Mutating a minibinder against RimM

The target is ribosome maturation factor RimM from Cellvibrionales, possibly a single domain of it: METLVVGRIAAVFGVRGWVKVHAYTEKVETLCSYQPWLIDTAAGVKAIQIDEWRKHGESLVAHIVGIDDRDIAQTWCGNDILVEKDKLPELKSNDYYWYQLEGLSVVSHYEGEQIRLGTVKSLLETGANDVLVVKGDGESIDREERLIPYVDQFVTNISMADKRIDVIWDPDF

The starting design is a minibinder of 65 residues: GMRLEDLTEGELRRVLRIFQRSLRAIQARKRAAAADGEKSAWYAKDEHRVATLVRAVQAQIRALQ

This is the structural model for those sequences.
Amino acid sequence: METLVVGRIAAVFGVRGWVKVHAYTEKVETLCSYQPWLIDTAAGVKAIQIDEWRKHGESLVAHIVGIDDRDIAQTWCGNDILVEKDKLPELKSNDYYWYQLEGLSVVSHYEGEQIRLGTVKSLLETGANDVLVVKGDGESIDREERLIPYVDQFVTNISMADKRIDVIWDPDF
Amino acid sequence: GMRLEDLTEGELRRVLRIFQRSLRAIQARKRAAAADGEKSAWYAKDEHRVATLVRAVQAQIRALQ
């Protein structure tokens, strides 16, 4: 099995089991498409899954499934994140990126309120940056379609565990 | 996914308005951060990203004319 180092679990982040991750991929969110993460520990290679993540400056902060305690999260720090080389071509495609985001619920945190906008229907491909196409449904504020640029100023958190993307977006935009 | 080349001119003009408004919002946040003495590099990255989206849409509209 040939593997490649694509990141490192650098440090604990906060007290609820989150970790700061250095991604060596061109886009940090591409690293989250390589699940499970193979972690090169002193006890051998172990697999973990990430259920929630967000950009934090130029780094990534991530929550490991099942780890909600800082002391346990600390035991994972200092280890490289590996990926099998066979999986790299599949994970460089926008199709894999949008496949992971399709169907996630989108919640806006705007002016102190949480407002569900709908679900991710697709990505608008521009040749530059991706744009979330969010379509309202029967459980959201309306059935309107919204286009939200996938940038840090607007997309603040992704939780695979809750199948949710958090954004800062004026619902009446 | 959906591509800019697949959009009608009307859809492109709506998208352009959305992206231009988004750019102005980031620029306003960048100015506010600079006034508070914060470093602007984080805002400048997203400003560049959204400005590039604006230019891509403008180019596609010109291609239809």

The site on the target includes a stretch from S122 to N129, nonpolar residues such as V131, L147 and P149, a loop bearing Q153 and F154, and the end of the chain, from I168 to F173. The binder meets it with an N-terminal loop and two helices. Every structure and outcome here is computed, with no measurement behind it. Each trial mutates the best design so far, and its mutations carry forward only if the prediction improves.

How does S22F+D46N alter the way the binder recognises the target? Predicted recognition becomes far worse, so the starting design stays. Binder S22, in the first helix, rests against target F154, while D46, in the second, hydrogen-bonds to the backbone of target D152 and Q153. The variant cannot be placed reliably on the target, which leaves no new contacts to show which mutation does the harm.

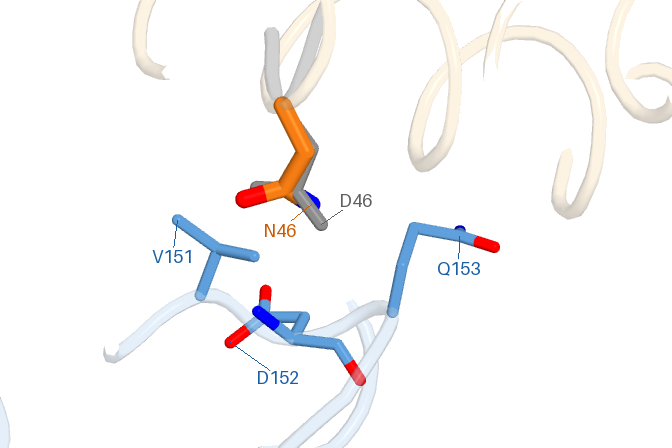
D46N near target V151, D152 and Q153, with the variant laid onto the earlier pose, the old side chain gray, the new one orange and target residues blue. Here and below, any dashes link polar atoms that lie close in one sampled model; the text counts only contacts that most of the models share.

A56V+Q60R: keep or toss? Keep, since predicted binding improves and this becomes the best design so far. Both positions lie in the binder's second helix. Residue 56 only grazes target T126 as either alanine or valine, and residue 60 has no lasting partner before or after. Binder G1 even loses a backbone hydrogen bond to target E125, so the contacts do not explain the gain.

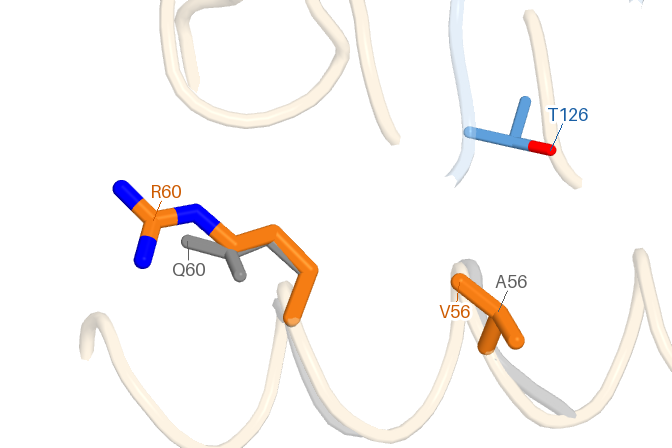
A56V+Q60R and target T126, with the old binder laid onto the new pose.

Compared with the best design so far, does R21Y+I26W bind better? No, predicted binding declines sharply, and the pair is dropped. In the binder's first helix, R21 forms a salt bridge with target D170 and leans on F173, while I26 lies against target Q153 and F154. Tyrosine removes a charge and tryptophan adds considerable bulk, but the variant has no dependable placement, so neither can be singled out.

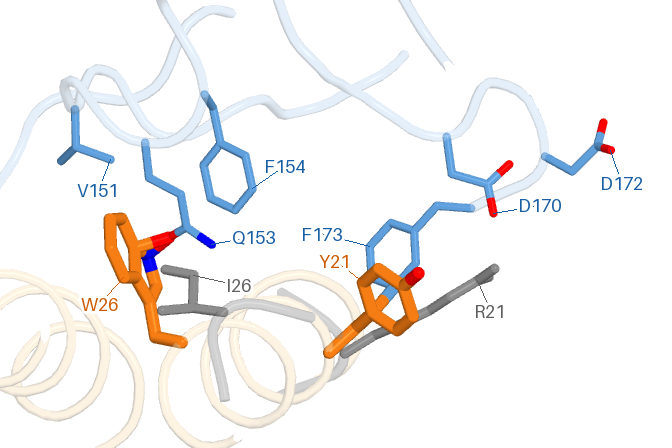
R21Y+I26W among target Q153, F154, D170 and F173.

Is G1A+I26F likely to gain or lose affinity? It is predicted to gain, and both mutations carry forward. Binder G1 hardly reaches the target, whereas A1 sits against target Y24 and W98. Binder F26 keeps the isoleucine's contact with target F154 and exchanges Q153 for W169 and F173, plausibly good company for an aromatic ring. The whole binder also shifts, bringing its F19 onto target L147 and breaking the salt bridge from its R21 to target D170. The gain may come from either mutation or both.

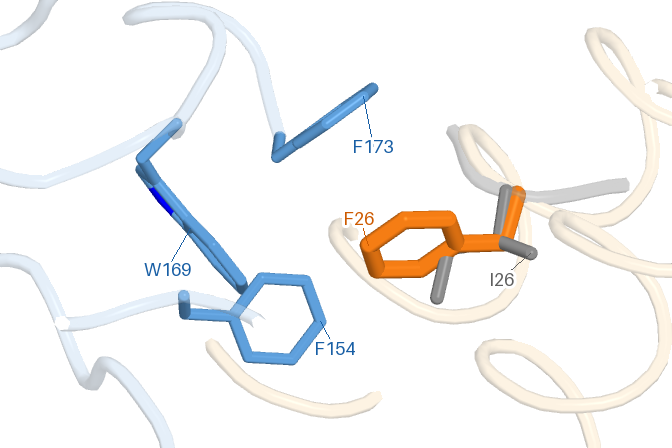
I26F beside target F154, W169 and F173, with the old binder laid onto the new pose.

If you tried D46S+R49I, what would you anticipate? The prediction is an improvement, making this the best design so far. In the binder's second helix, S46 preserves the aspartate's hydrogen bond to target Q153 and its contact with F154. Binder I49 gives up the arginine's hydrogen bond to target Q153 and its contacts with N129 and V151, settling against P149, Q153 and F154. Uncharged side chains may suit this largely nonpolar patch, though the two effects cannot be separated. Binder S22 also gains contact with target W169 and a hydrogen bond to the backbone of F173.

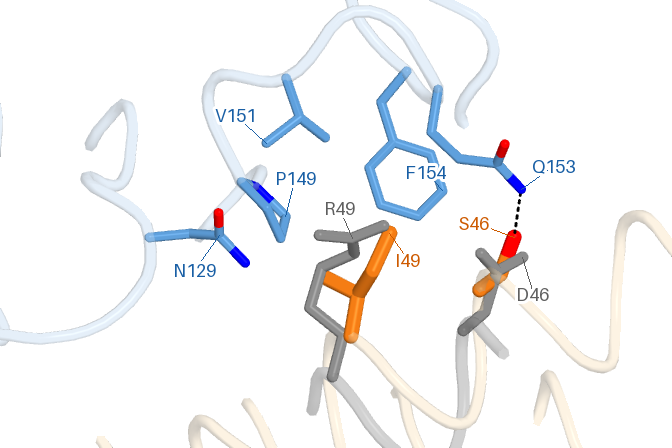
D46S+R49I with target N129, P149, V151, Q153 and F154.

Does F26I+E38K strengthen the binder's hold? No, predicted binding stays roughly where it is, and the pair is not adopted. Isoleucine at binder position 26 retains target F173 but loses F154 and W169. Position 38, in the second helix, makes no persistent contact with either charge. This suggests that phenylalanine at 26 is not essential in the present design.

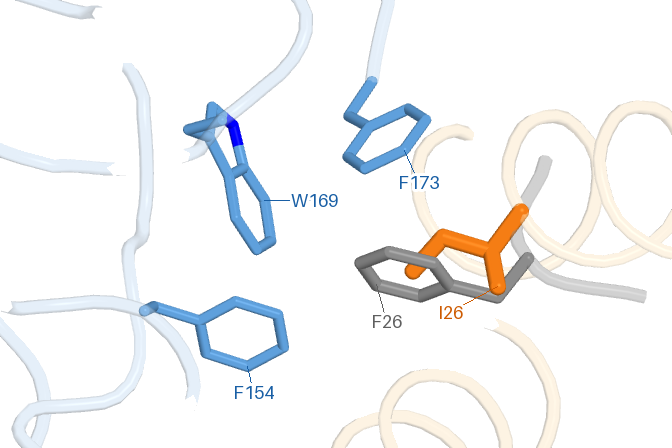
F26I beside target F154, W169 and F173.

What does F26L+S46T do to recognition of the target? Modelled recognition is about the same, so the design stays as it is. Binder L26, like isoleucine, reaches only F173 of the three target aromatics. Binder T46 has a hydroxyl just as serine does, and it maintains both the hydrogen bond to target Q153 and the contact with F154, which may be why it is tolerated.

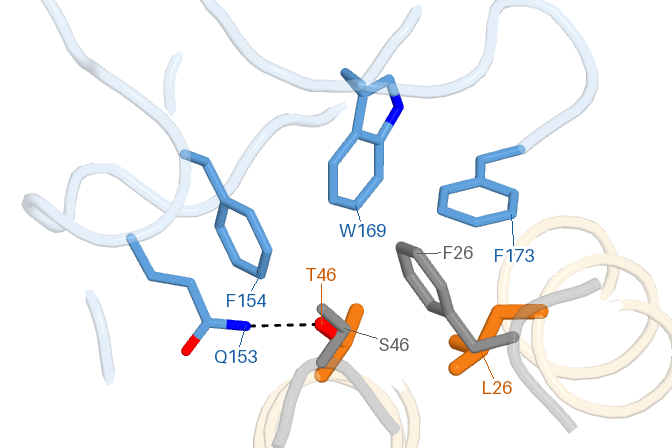
F26L+S46T with target Q153, F154, W169 and F173.

Would you keep or toss V50W+L53I? Toss it, because predicted binding worsens. In the binder's second helix, V50 only brushes target P149, whereas W50 presses against P149 and W169. Binder L53 spans target T126, V131 and P149, but I53 trades the first two for N129. Binder S22 also loses its hold on target W169 and F173. The tryptophan may crowd the interface, or the isoleucine, branching closer to the backbone, may fit less well.

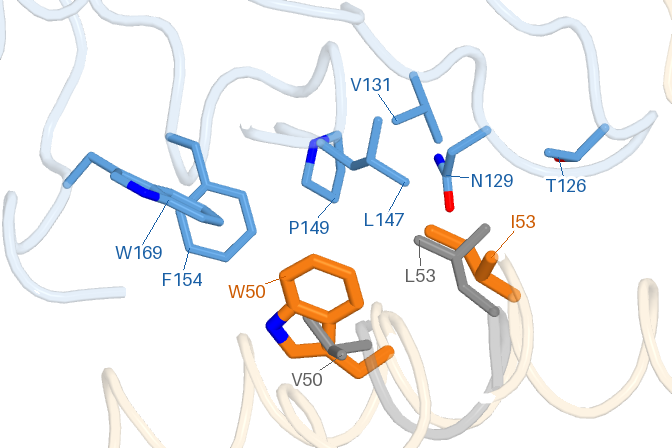
V50W+L53I among target T126, N129, V131, P149 and W169.

Does V15I+R29E improve on the best design so far? No, computed binding is on a par, and neither mutation is retained. In the binder's first helix, residue 15 meets target L147 as either valine or isoleucine. Binder R29 has a hydrogen bond to target Y110, a salt bridge with D170 and contact with F173, while E29 scarcely reaches Y110 and F173. The contacts do not explain why this charge reversal passes so quietly.

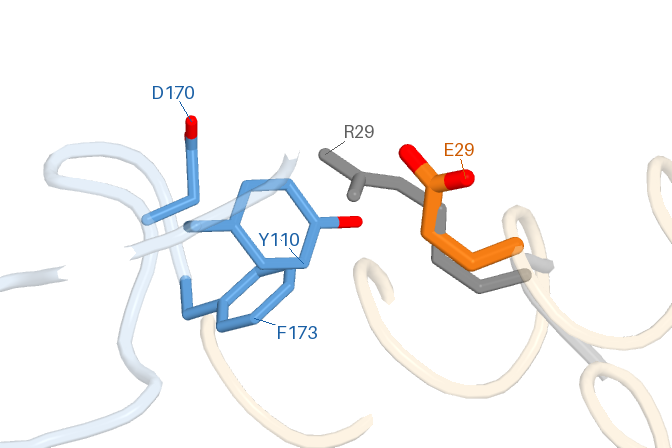
R29E near target Y110, D170 and F173.

Should M2N+L4S gain or lose affinity? It is predicted to lose affinity and is set aside. In the binder's N-terminal loop, M2 and L4 both lie against target L124, and their backbone pairs with that of target L123 and E125. The mutations undo this pairing, with binder N2 moving to target W98 and S4 left almost out of contact. A reasonable inference is that nonpolar side chains here help hold the backbone in position for its hydrogen bonds.

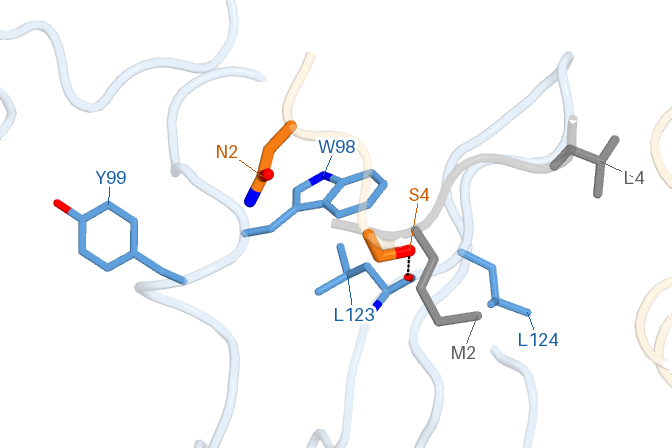
M2N+L4S near target W98, Y99, L123 and L124, with the old binder laid onto the new pose.

What outcome would you expect from M2S+I49W? There is essentially no change in predicted binding, so nothing carries forward. Binder S2 loses the methionine's contacts with target S122 and L124 yet keeps the backbone hydrogen bonds to L123 and E125. Binder W49 stays on target F154, reaches N129 and V151, and hydrogen-bonds to Q153. The loop can evidently pair without methionine, which casts suspicion on L4S in the previous trial, although asparagine at position 2 is not cleared.

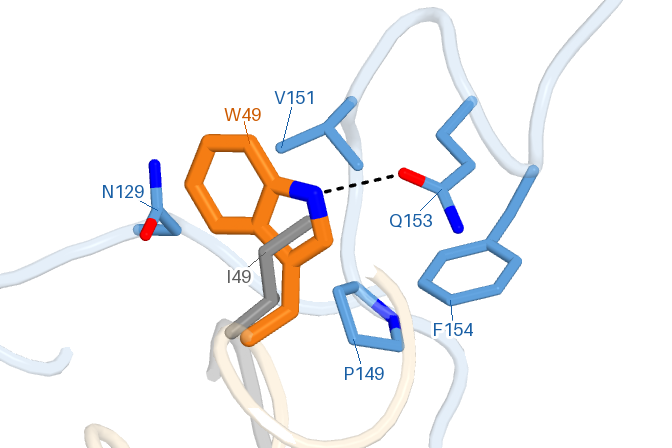
I49W with target N129, P149, V151, Q153 and F154.

Does R3E+L4H tighten the binder's grip? No, predicted binding gets weaker, and the pair is discarded. Binder R3 sits close to the like charge of target R8, so glutamate might seem attractive, but E3 finds no stable partner. Binder H4 touches target E125 without the leucine's backbone hydrogen bond or its contacts with L124 and T126. The binder shifts, and its M2 loses target L123 and L124. Losing L4 again looks costly, though it is again one of two mutations.

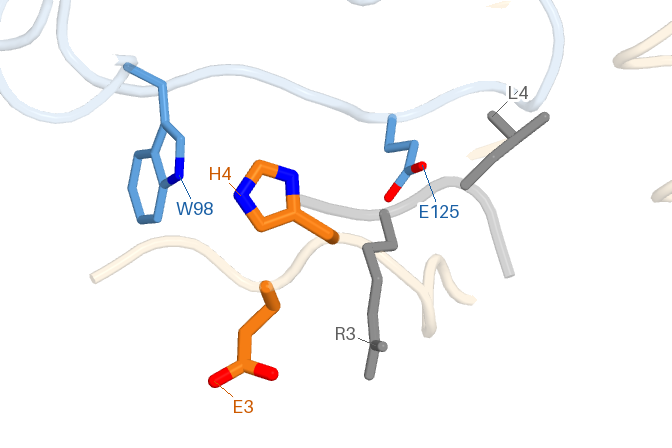
R3E+L4H near target W98 and E125, with the old binder laid onto the new pose.

How does recognition respond to R14L+Y43L? It is about unchanged in the prediction, and the best design so far stands. In the binder's first helix, L14 forfeits the arginine's salt bridge with target E145, and in the second, L43 cannot make the tyrosine's hydrogen bond to target Y110. Either these polar links contribute little, or new contacts from binder W42 to target Y110 and the Q153 backbone compensate.

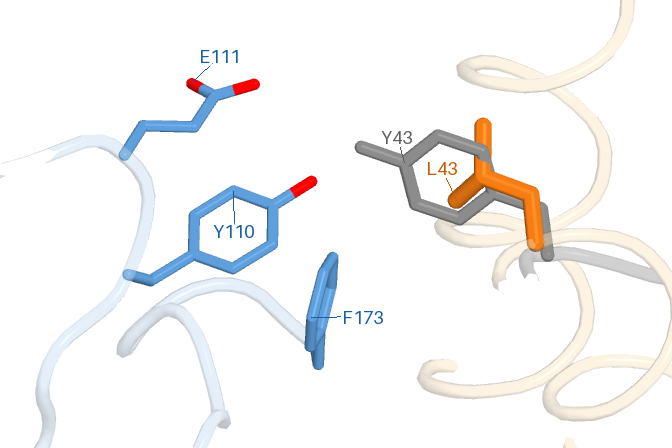
Y43L near target Y110, E111 and F173.

S22W+R29Q: keep or toss? Either would do, as predicted binding is about the same, and the existing design is retained. Binder W22 gives up the serine's hydrogen bond but spreads across target L147, P149, W169 and F173, a nonpolar surface suited to its rings. Binder Q29 loses the arginine's links and only skims target Y110. A gain may offset a loss, although the earlier R29E variant suggests there is little to lose at position 29.

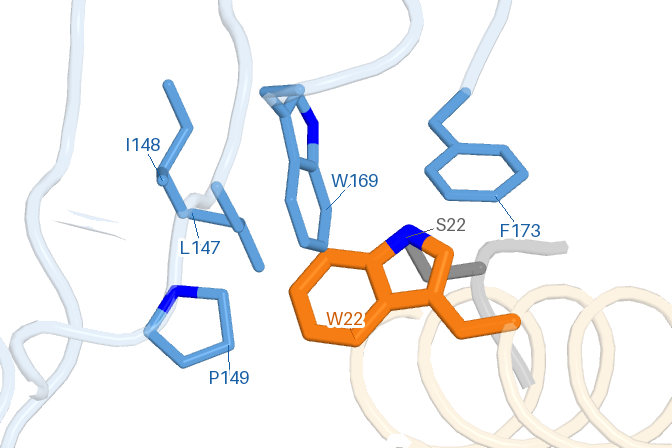
S22W among target L147, P149, W169 and F173.

Does the A1G+V56A version bind better than the best design so far? No, modelled binding is comparable, so A1 and V56 remain. Both mutations restore smaller starting residues, loosening binder position 1 from target Y24 and W98 and position 56 from target T126. Although A1 and V56 each arrive in an improving pair, neither appears necessary at this stage.

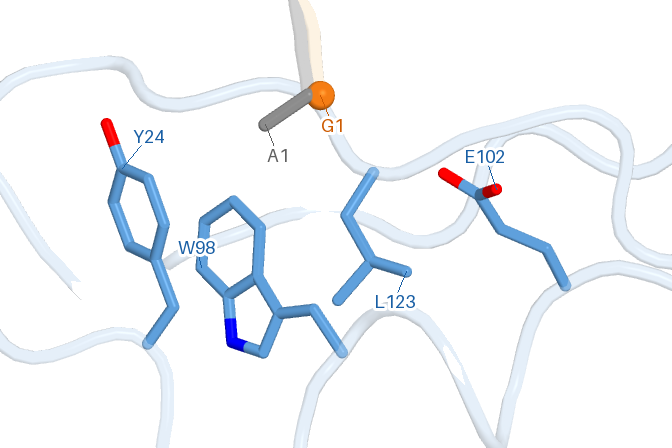
A1G near target Y24, W98, E102 and L123.

Is affinity likely to rise or fall with F19A+S46Y? It is predicted to fall, and the pair is rejected. Binder F19, in the first helix, covers target V131 and L147, whereas A19 only just reaches L147. Binder Y46 lies against target Q153 and F154 but lacks the serine's hydrogen bond. The decline could reflect lost nonpolar contact at 19, extra bulk and a missing hydrogen bond at 46, or both.

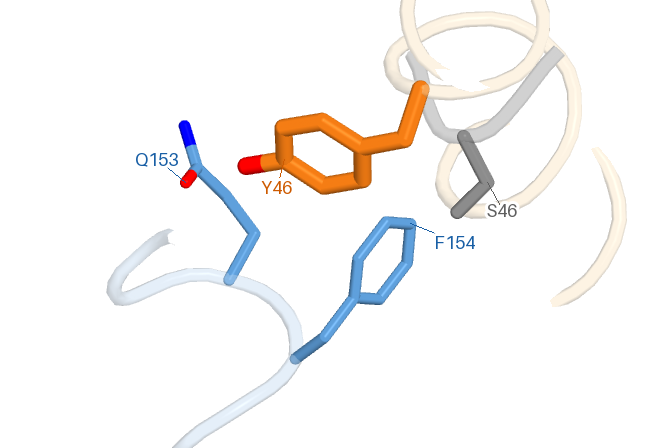
S46Y beside target Q153 and F154.

If you made K45N+V56Y, what would happen to binding? The prediction shows essentially no change, and the pair is left behind. In the binder's second helix, the shorter N45 largely withdraws from target Q153, while Y56 meets target G127 and A128 in place of T126. Both positions seem to allow some variety.

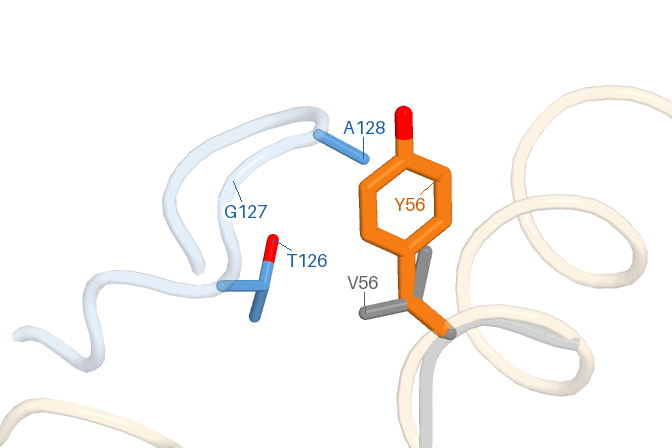
V56Y alongside target T126, G127 and A128.

Does S22A+K39M make the binder hold on more strongly? No, predicted binding stays about level, and the design is unchanged. Binder A22 cannot hydrogen-bond through its side chain but still touches target W169 and F173. In the second helix, binder M39 loses the lysine's salt bridge with target E111. These polar links appear dispensable, perhaps helped by a new hydrogen bond from binder R21 to the backbone of target D172.

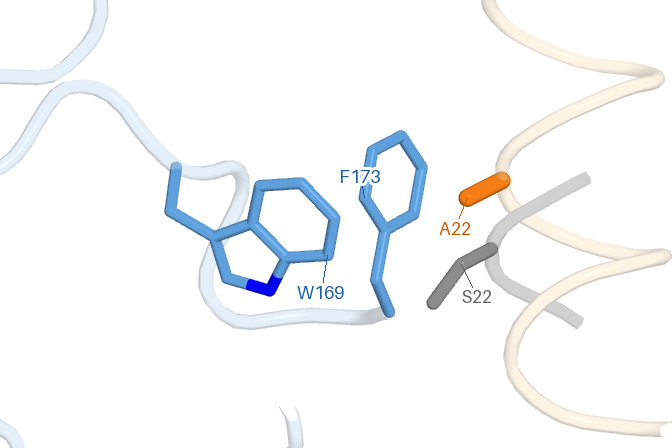
S22A beside target W169 and F173.

The best design overall carries G1A+I26F+D46S+R49I+A56V+Q60R. It is predicted to bind far better than the starting design, and its interface is modelled with confidence.

Its sequence is: AMRLEDLTEGELRRVLRIFQRSLRAFQARKRAAAADGEKSAWYAKSEHIVATLVRVVQARIRALQ

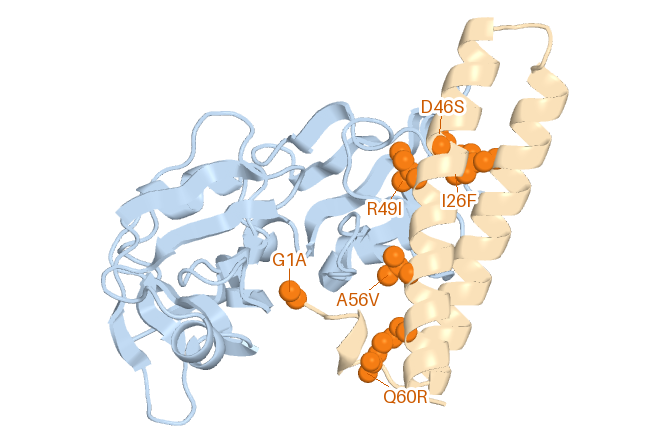
The final complex, with the target pale blue, the binder pale orange and the side chains that differ from the start shown as orange spheres.

What does this target want from a binder? The predictions favor an N-terminal loop whose backbone pairs with target L123 and E125, with leucine at binder position 4 against target L124 and T126. They also favor substantial nonpolar side chains, as in binder F19 and L53, over target V131, L147 and P149. Beside target Q153 and F154, a small hydroxyl-bearing residue at binder position 46 and a hydrophobic one at 49 do well together. Binder F26 and W42 meet the target's aromatic cluster around F154 and F173, although isoleucine or leucine also serves at 26. The salt bridges from binder positions 14, 29 and 39 each appear optional.

The predictions discourage polar replacements for binder L4, along with the pairs F19A+S46Y and V50W+L53I and, most strongly in the early designs, S22F+D46N and R21Y+I26W. Because every trial changes two residues, the preference at any single position remains an inference.